User: What is the target?

Reply: It is methylated-DNA--[protein]-cysteine S-methyltransferase from Actinomycetes, a DNA repair enzyme, possibly represented here by a single domain.

User: Where does my 94-residue minibinder sit on it?

Target: MEVFKQTREWLAAYFAGEHPGLAAAPALRPNGTPFQREVWNLVAEIPYGETMSYGELAAELAERRGGGCMAAQAVGGAVKRNPITIIVPCHRVVGAGRSFGGYGGRLDIKAALLEHEGVDLSRFDL

Starting binder: SNPNMPYLVISVPAKNENGKPVYYTFEVTPEGVEIVGEYDDVDDEVYITPSRPLSPEAQKIVDRLKKKLEKAKGKSPKEIKKIIKEYAKELKAL

A model of the two together, with the target as the first chain:
């Protein structure tokens, strides 16, 4: 299956220290509502080795919707429902300031992924 | 369906089936109302974010919905979804 091969190749590159982007990712259309997909698409834009907060993502989504206010919790809820971990890099989404945020109860995995990407974890309250 | 109907993202303080406080996020589209996420970090605010700026008619409906949801904070997601569905019908009819 081409999607399985593309996924394996993408993950192999990622763990080898390369920065595969969306262009190298399989053409994925995960099942989700328009809002969930909007969130996941924005998360997918977070560069390798960088982070964004839930609040920053909410502000960007509100701006793309023509202004207004969006709850950071709405973004958090959609991020928790990410069906394609790593390729959609929800591990790069953190809380405000020193807050690390969640990762489905596996903060050890989130930390390992961010350390792999060169993020200094000492800036967070773990 | 109403091709001009705005989509709404609605976040409401609620309780899950175990009575634990959670934030439920609903999305209103022409196809219906869906729970699109939940989050444990609860403040006491109701948020309604439309997909685009609202017409005056749609804004009146959303204002009434917000007031109803302010009174429904802390209820179950099923009770809150029922309220949202009522107002979604009004938006669809515009």
């Amino acid at each position: 299956m081409e999607v399985f091969k593309q996924t394996r190749e993408w993950l192999a590159a990622y763990f080898a220290g390369e920065h595969p982007g969306l262009a190298a990712a399989p053409a994925l259309r995960p099942n989700g509502t328009p809002f969930q997909r909007e969130v996941w698409n924005l998360v997918a834009e977070i560069p390798y080795g960088e982070t964004m907060s839930y609040g920053e993502l909410a502000a960007e989504l509100a701006e793309r919707r023509g202004g207004g206010c969006m709850a950071a919790q709405a973004v958090g809820g959609a991020v928790k429902r990410n069906p394609i971990t790593i390729i959609v890099p929800c591990h790069r989404v953190v809380g405000a300031g020193r807050s690390f945020g969640g990762y489905g109860g596996r903060l050890d995995i989130k930390a390992a992924l961010l350390e792999h990407e060169g993020v200094d974890l000492s800036r967070f309250d773990l | 369906s109403n091709p001009n109907m705005p989509y709404l993202v609605i976040s409401v303080p609620a309780k899950n089936e175990n009575g634990k406080p959670v934030y439920y996020t609903f999305e209103v589209t022409p196809e219906g109302v869906e729970i699109v996420g939940e989050y444990d970090d609860v403040d006491d605010e109701v948020y309604i974010t439309p997909s685009r700026p609202l017409s005056p008619e749609a804004q009146k409906i959303v204002d009434r919905l917000k007031k109803k949801l302010e009174k429904a904070k802390g209820k179950s997601p099923k009770e809150i979804k029922k309220i949202i569905k009522e107002y979604a019908k009004e938006l669809k009819a515009l």

Reply: Every structure and binding outcome here is computed, not measured. The binder's strands and loops cover the target's T33 to Q36, where a loop enters a helix, and a second stretch running from helical R65 through the C69 and M70 loop to helical Q73, A74 and K80.

User: Does the D41S+R52I variant of the binder gain or lose affinity?

Reply: It is predicted to lose a great deal, with no reliable bound pose. In the starting binder, loop residue D41 hydrogen-bonds through its backbone to target Q73, while R52 only grazes target R65. Both substitutions remove a charge, but their effects cannot be separated.

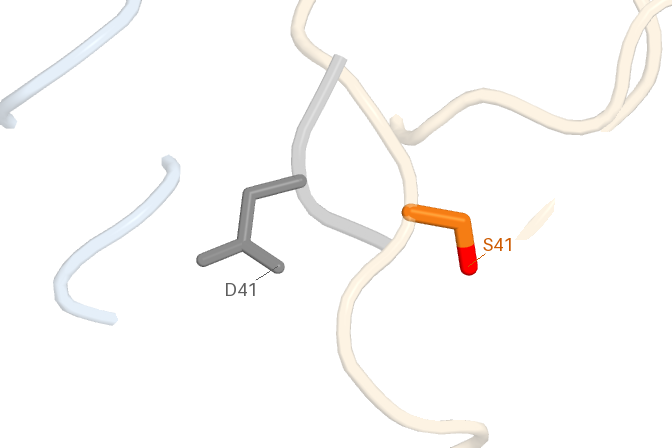
D41S is shown with no target residue near enough to draw; close-ups colour the old side chain gray, the new one orange and target residues blue. Only one of the repeated predictions is pictured each time, with dashes for its possible hydrogen bonds; the discussion ignores those that don't recur across predictions.

User: How does V9I+E27D+D41E look for binding?

Reply: Very poor; predicted binding deteriorates until no dependable pose remains. Binder V9, on strand 1, lies against target F35. Binder E27, on strand 2, hydrogen-bonds to target T33 and the F35 backbone. The shorter aspartate may not reach those partners, though the other substitutions could also be responsible.

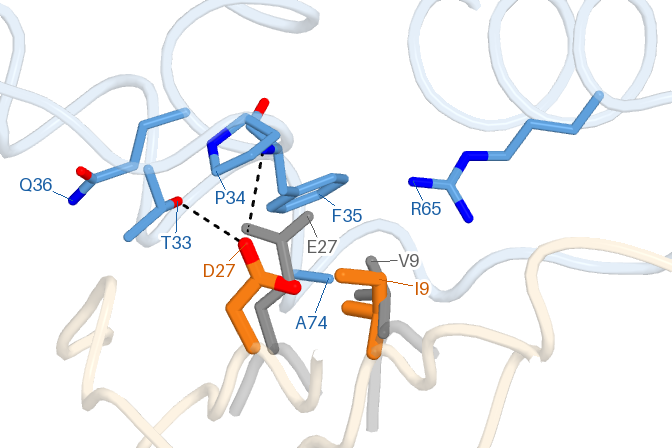
E27D and V9I are shown with target residues including T33, P34 and F35.

User: Y47D+P50K: good idea or bad idea?

Reply: Bad idea; predicted binding drops sharply, and the binder cannot be placed confidently. On its strand 4, Y47 rests on target C69 and A71, and P50 skims target R65. Aspartate plausibly suits that nonpolar patch poorly, while lysine brings positive charge toward an arginine.

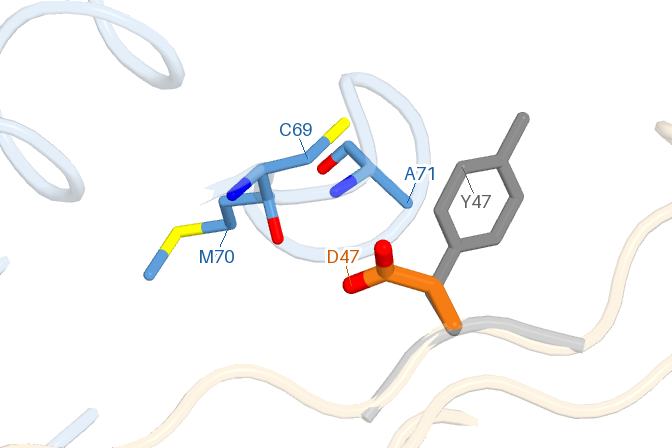
Y47D, overlaid on the earlier pose, is shown with target C69, M70 and A71.

User: How would you characterise the impact of V22T+E34H+I35V on the bound state?

Reply: The modelled bound state is stabilised, making this variant the running best. Binder position 22, on strand 2, has no lasting target contact either way. On strand 3, H34 gives up E34's faint contact with target T33, while V35 makes a backbone hydrogen bond to target R81, which I35 only brushed. That bond may help, but no substitution is tested alone.

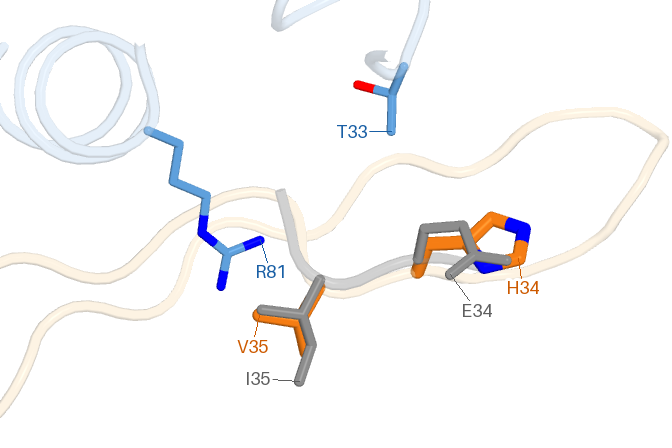
I35V and E34H are shown with target T33 and R81.

User: How is binding affected by adding D41E+Y47L+I48A?

Reply: Very negatively, the predictions say. Binder E41 keeps the backbone bond to target Q73, and L47 retains target M70 and A71 but loses C69. Binder A48 drops I48's marginal contact with target C69, and binder Y39 leaves target K80. These modest shifts do not clearly explain so large a loss.

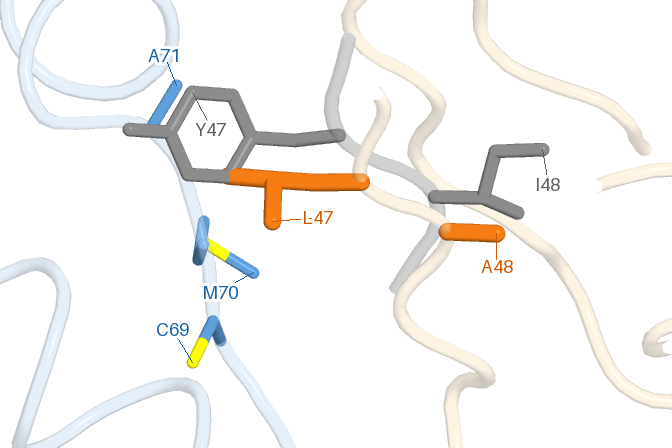
Y47L and I48A are shown with target C69, M70 and A71.

User: Does Y39D give the target a stronger partner than the running best?

Reply: Yes, a stronger predicted partner, and the new running best. On binder strand 3, Y39 lies against target Q73, G76 and K80. Aspartate keeps the Q73 contact and forms a salt bridge with K80, so complementary charge is a likely reason. Elsewhere, binder Y23 gains target A71 and binder P53 gains target G66, while binder V36 loses target Q36.

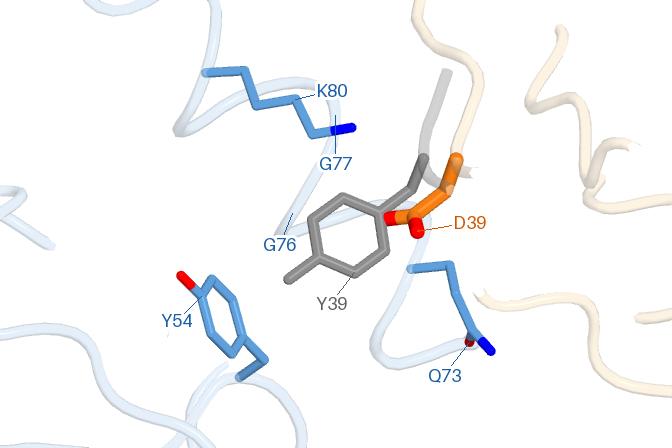
Y39D is shown with target residues including Q73, G76 and K80.

User: Does S11T+T25I+E27S gain or lose affinity against that running best?

Reply: It loses heavily in the prediction, which finds no convincing pose. Binder S11, on strand 1, lightly touches target A71 and A74, and T25, on strand 2, sits against A74. Larger side chains may crowd those alanines, and serine is probably too short to reproduce binder E27's hydrogen bonds.

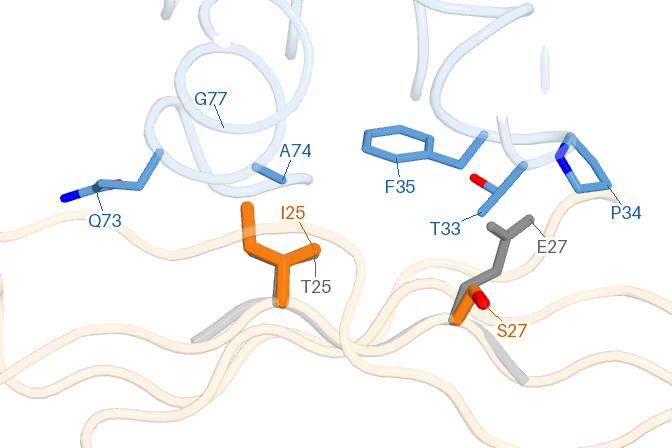
E27S and T25I, overlaid on the earlier pose, are shown with target residues including T33, F35 and A74.

User: How does V9Q+V36T+D43Q look?

Reply: Very poor; modelled binding falls away, leaving no trustworthy pose. In the running best, V9 contacts target F35, V36 on strand 3 contacts target T33, and loop residue D43 grazes target Q73. Making both valines polar may weaken the packing, though the blame cannot be apportioned.

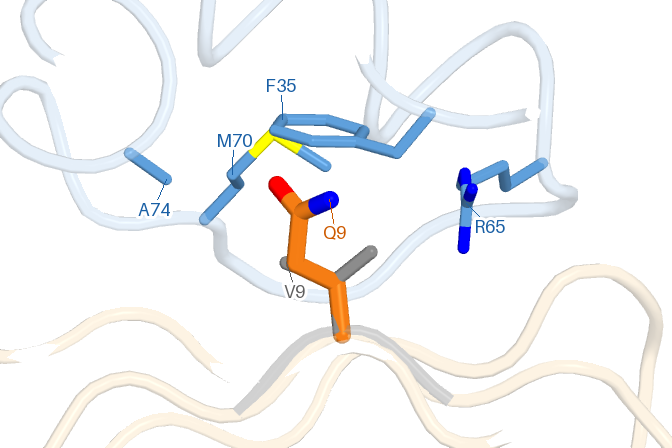
V9Q, overlaid on the earlier pose, is shown with target F35, R65, M70 and A74.

User: Is Y7F+D41F+P50V a good idea or a bad one?

Reply: A bad one; expected binding drops steeply, with no credible pose. Binder Y7, in a loop, leans on target P34, and phenylalanine removes only its hydroxyl. Replacing binder D41 near target Q73 and binder P50 near target R65 is chemically more drastic and might reshape the backbone, but none is isolated.

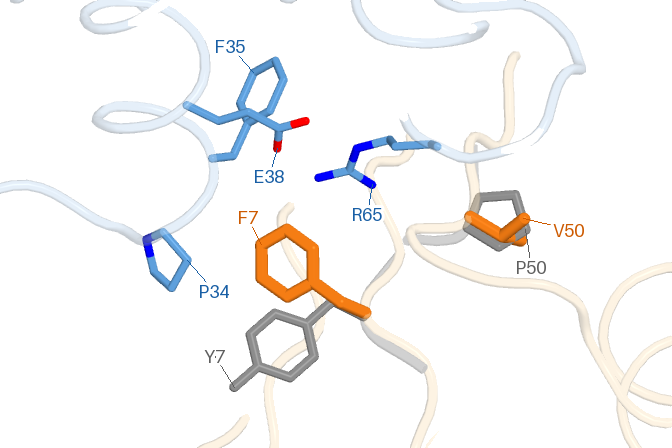
Y7F and P50V, overlaid on the earlier pose, are shown with target P34, F35, E38 and R65.

User: What does Y23F+Y47L+P53K do to the bound state?

Reply: It is predicted to be destabilised. Binder F23, on strand 2, keeps the tyrosine's contacts with target A71 and Q73, and binder L47 again holds target M70 and A71 without C69. In the binder's loop, K53 gives up proline's packing against target G66 and merely brushes target R65. That exchange may contribute.

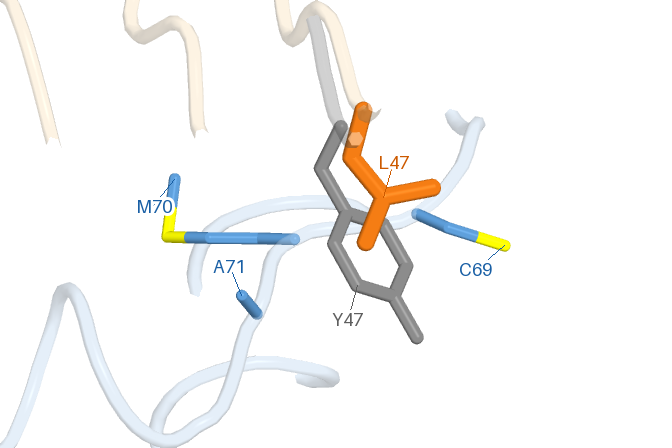
Y47L is shown with target C69, M70 and A71.

User: How is binding affected by Y23T alone?

Reply: Negatively, by prediction. Binder T23 still meets target Q73 but no longer reaches A71. Binder P53 also loses target G66, although binder V36 gains target F35. An aromatic ring at position 23 seems to span this surface better than a short side chain.

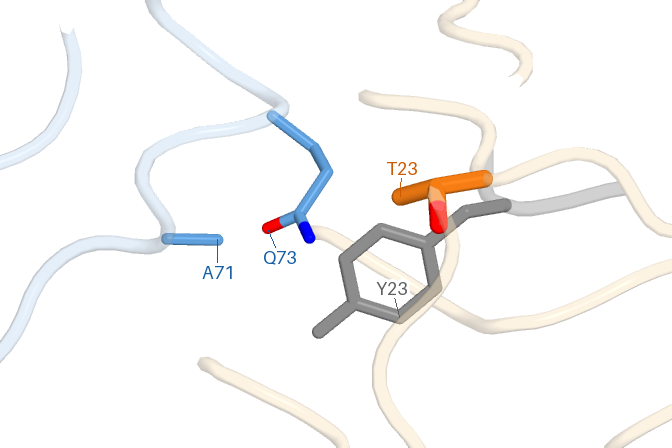
Y23T is shown with target A71 and Q73.

User: Does V9I+D43Q+P50E make a stronger partner?

Reply: No, a far weaker one in the prediction, without a reliable pose. It enlarges binder V9 beside target F35 and replaces D43 and P50, which lightly touch target Q73 and R65 respectively. Glutamate could in principle pair with that arginine, but no benefit shows in this combination.

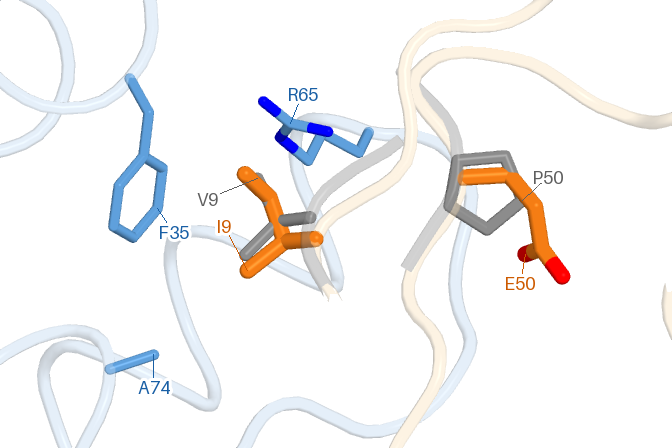
V9I and P50E are shown with target F35, R65 and A74.

User: Does R52K gain or lose affinity?

Reply: Neither; predicted affinity is about conserved, and the running best stays. Either side chain at this binder loop position only skims target R65, so a swap that keeps the positive charge plausibly changes little.

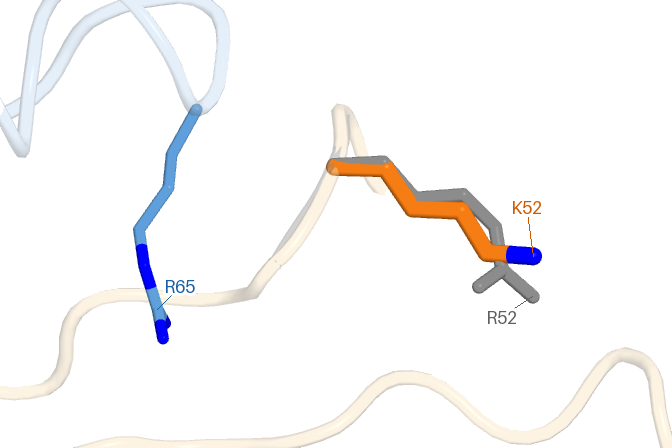
R52K is shown with target R65.

User: How does V36I+Y47L look for binding?

Reply: Promising: predicted binding improves, and this becomes the running best. Binder I36 lies against target F35, where valine met T33, and its extra carbon may suit the aromatic ring. Binder L47 keeps target M70 and A71 while releasing C69. Y47L also appears in losing variants, so leucine is evidently acceptable in this pairing, but neither substitution can claim the gain alone.

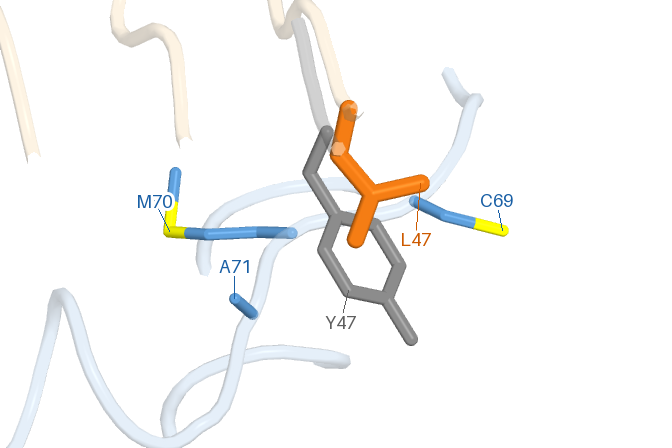
Y47L is shown with target C69, M70 and A71.

User: L47A+P53N: good idea or bad idea?

Reply: Bad idea; predicted binding drops. Binder A47 touches target C69 instead of M70 and A71, and N53 only grazes target R65 and G66. Binder T29 also loses target P34. Binder I48 and T49 gain hydrogen bonds to the backbone of target C69 and M70 respectively, but these apparently do not repay the lost nonpolar packing.

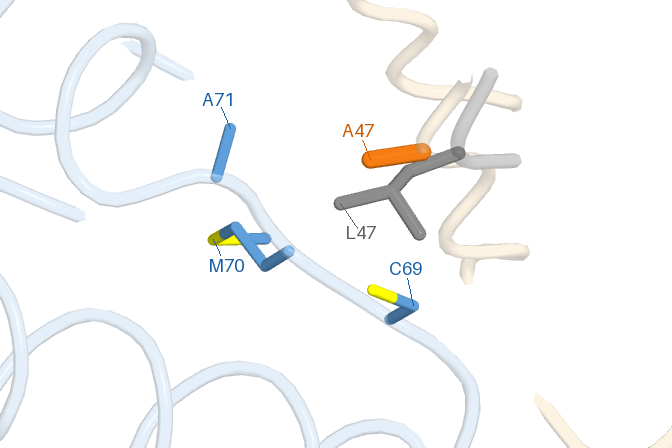
L47A is shown with target C69, M70 and A71.

User: How would you characterise the impact of P50W on the bound state?

Reply: The modelled bound state is severely destabilised, with no dependable pose. Binder P50 hardly meets target R65, so lost contact is an unlikely explanation. Variants carrying lysine, valine or glutamate here also fare badly, suggesting that proline shapes strand 4. Tryptophan's bulk may add to the problem.

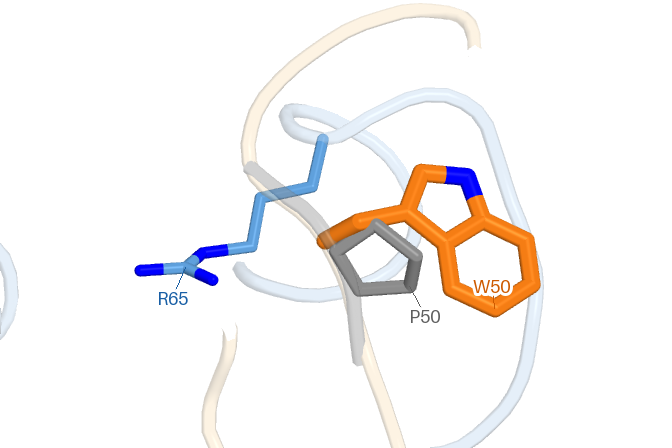
P50W, overlaid on the earlier pose, is shown with target R65.

User: How is binding affected by I36P+D43N+I48A?

Reply: Very negatively; the prediction yields no convincing pose. Binder I36 lies against target F35, whereas D43 and I48 only brush target Q73 and C69 respectively. Proline lacks a backbone NH and may disrupt strand 3, although the other substitutions could contribute.

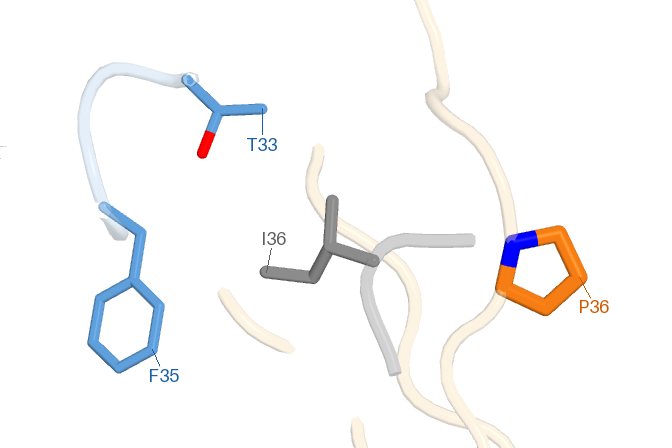
I36P, overlaid on the earlier pose, is shown with target T33 and F35.

User: Does I36T+D41H give the target a stronger partner?

Reply: No, a much weaker predicted one. Binder T36 loses target F35 and only skims T33, while binder H41 keeps the backbone bond to target Q73. Lost hydrophobic contact is a plausible cause. However, every variant replacing D41 fares badly, so its side chain may matter too.

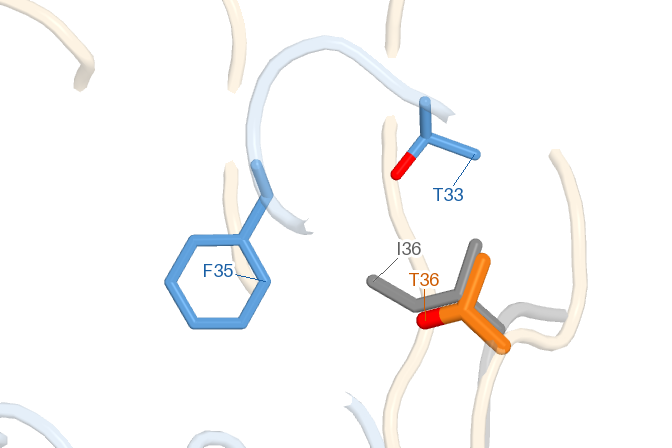
I36T is shown with target T33 and F35.

User: Which design is best overall?

Reply: The one carrying V22T+E34H+I35V+V36I+Y39D+Y47L. It is predicted to bind far better than the starting binder, with a confidently modelled interface.

Final binder: SNPNMPYLVISVPAKNENGKPTYYTFEVTPEGVHVIGEDDDVDDEVLITPSRPLSPEAQKIVDRLKKKLEKAKGKSPKEIKKIIKEYAKELKAL

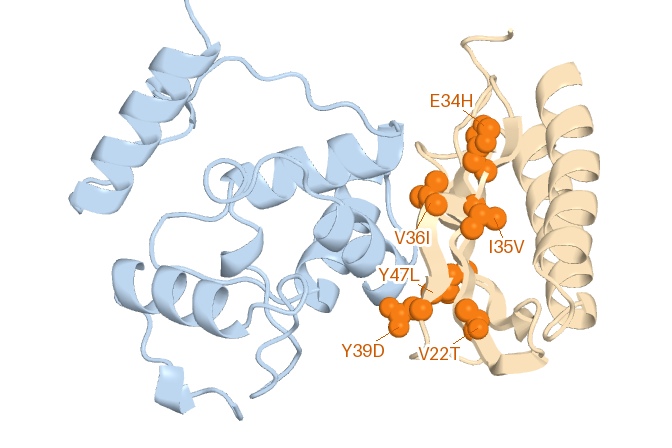
The final complex is shown with the target pale blue, the binder pale orange and side chains that differ from the start as orange spheres.

User: What does this target want from a binder?

Reply: The predictions favor nonpolar cover for target P34 and F35, supplied by binder Y7, T29, V9 and I36, with a glutamate at 27 long enough to hydrogen-bond to target T33 and the F35 backbone.

Along the other stretch, they favor a ring at binder 23 across target A71 and Q73, compact T25 against target A74, and a sizeable hydrophobic residue such as L47 on target M70 and A71. Binder T49 hydrogen-bonds to target R65 and C69, and binder P53 rests on target G66. Aspartate is preferred to tyrosine at binder 39, beside target Q73, although its salt bridge to K80 is not evident in the final model.

They argue against shrinking binder 23 or disturbing P50. Less certainly, since these substitutions come only in combinations, they discourage replacing binder V9, D41 or P53, shortening E27, putting threonine or proline at 36, and putting alanine or aspartate at 47.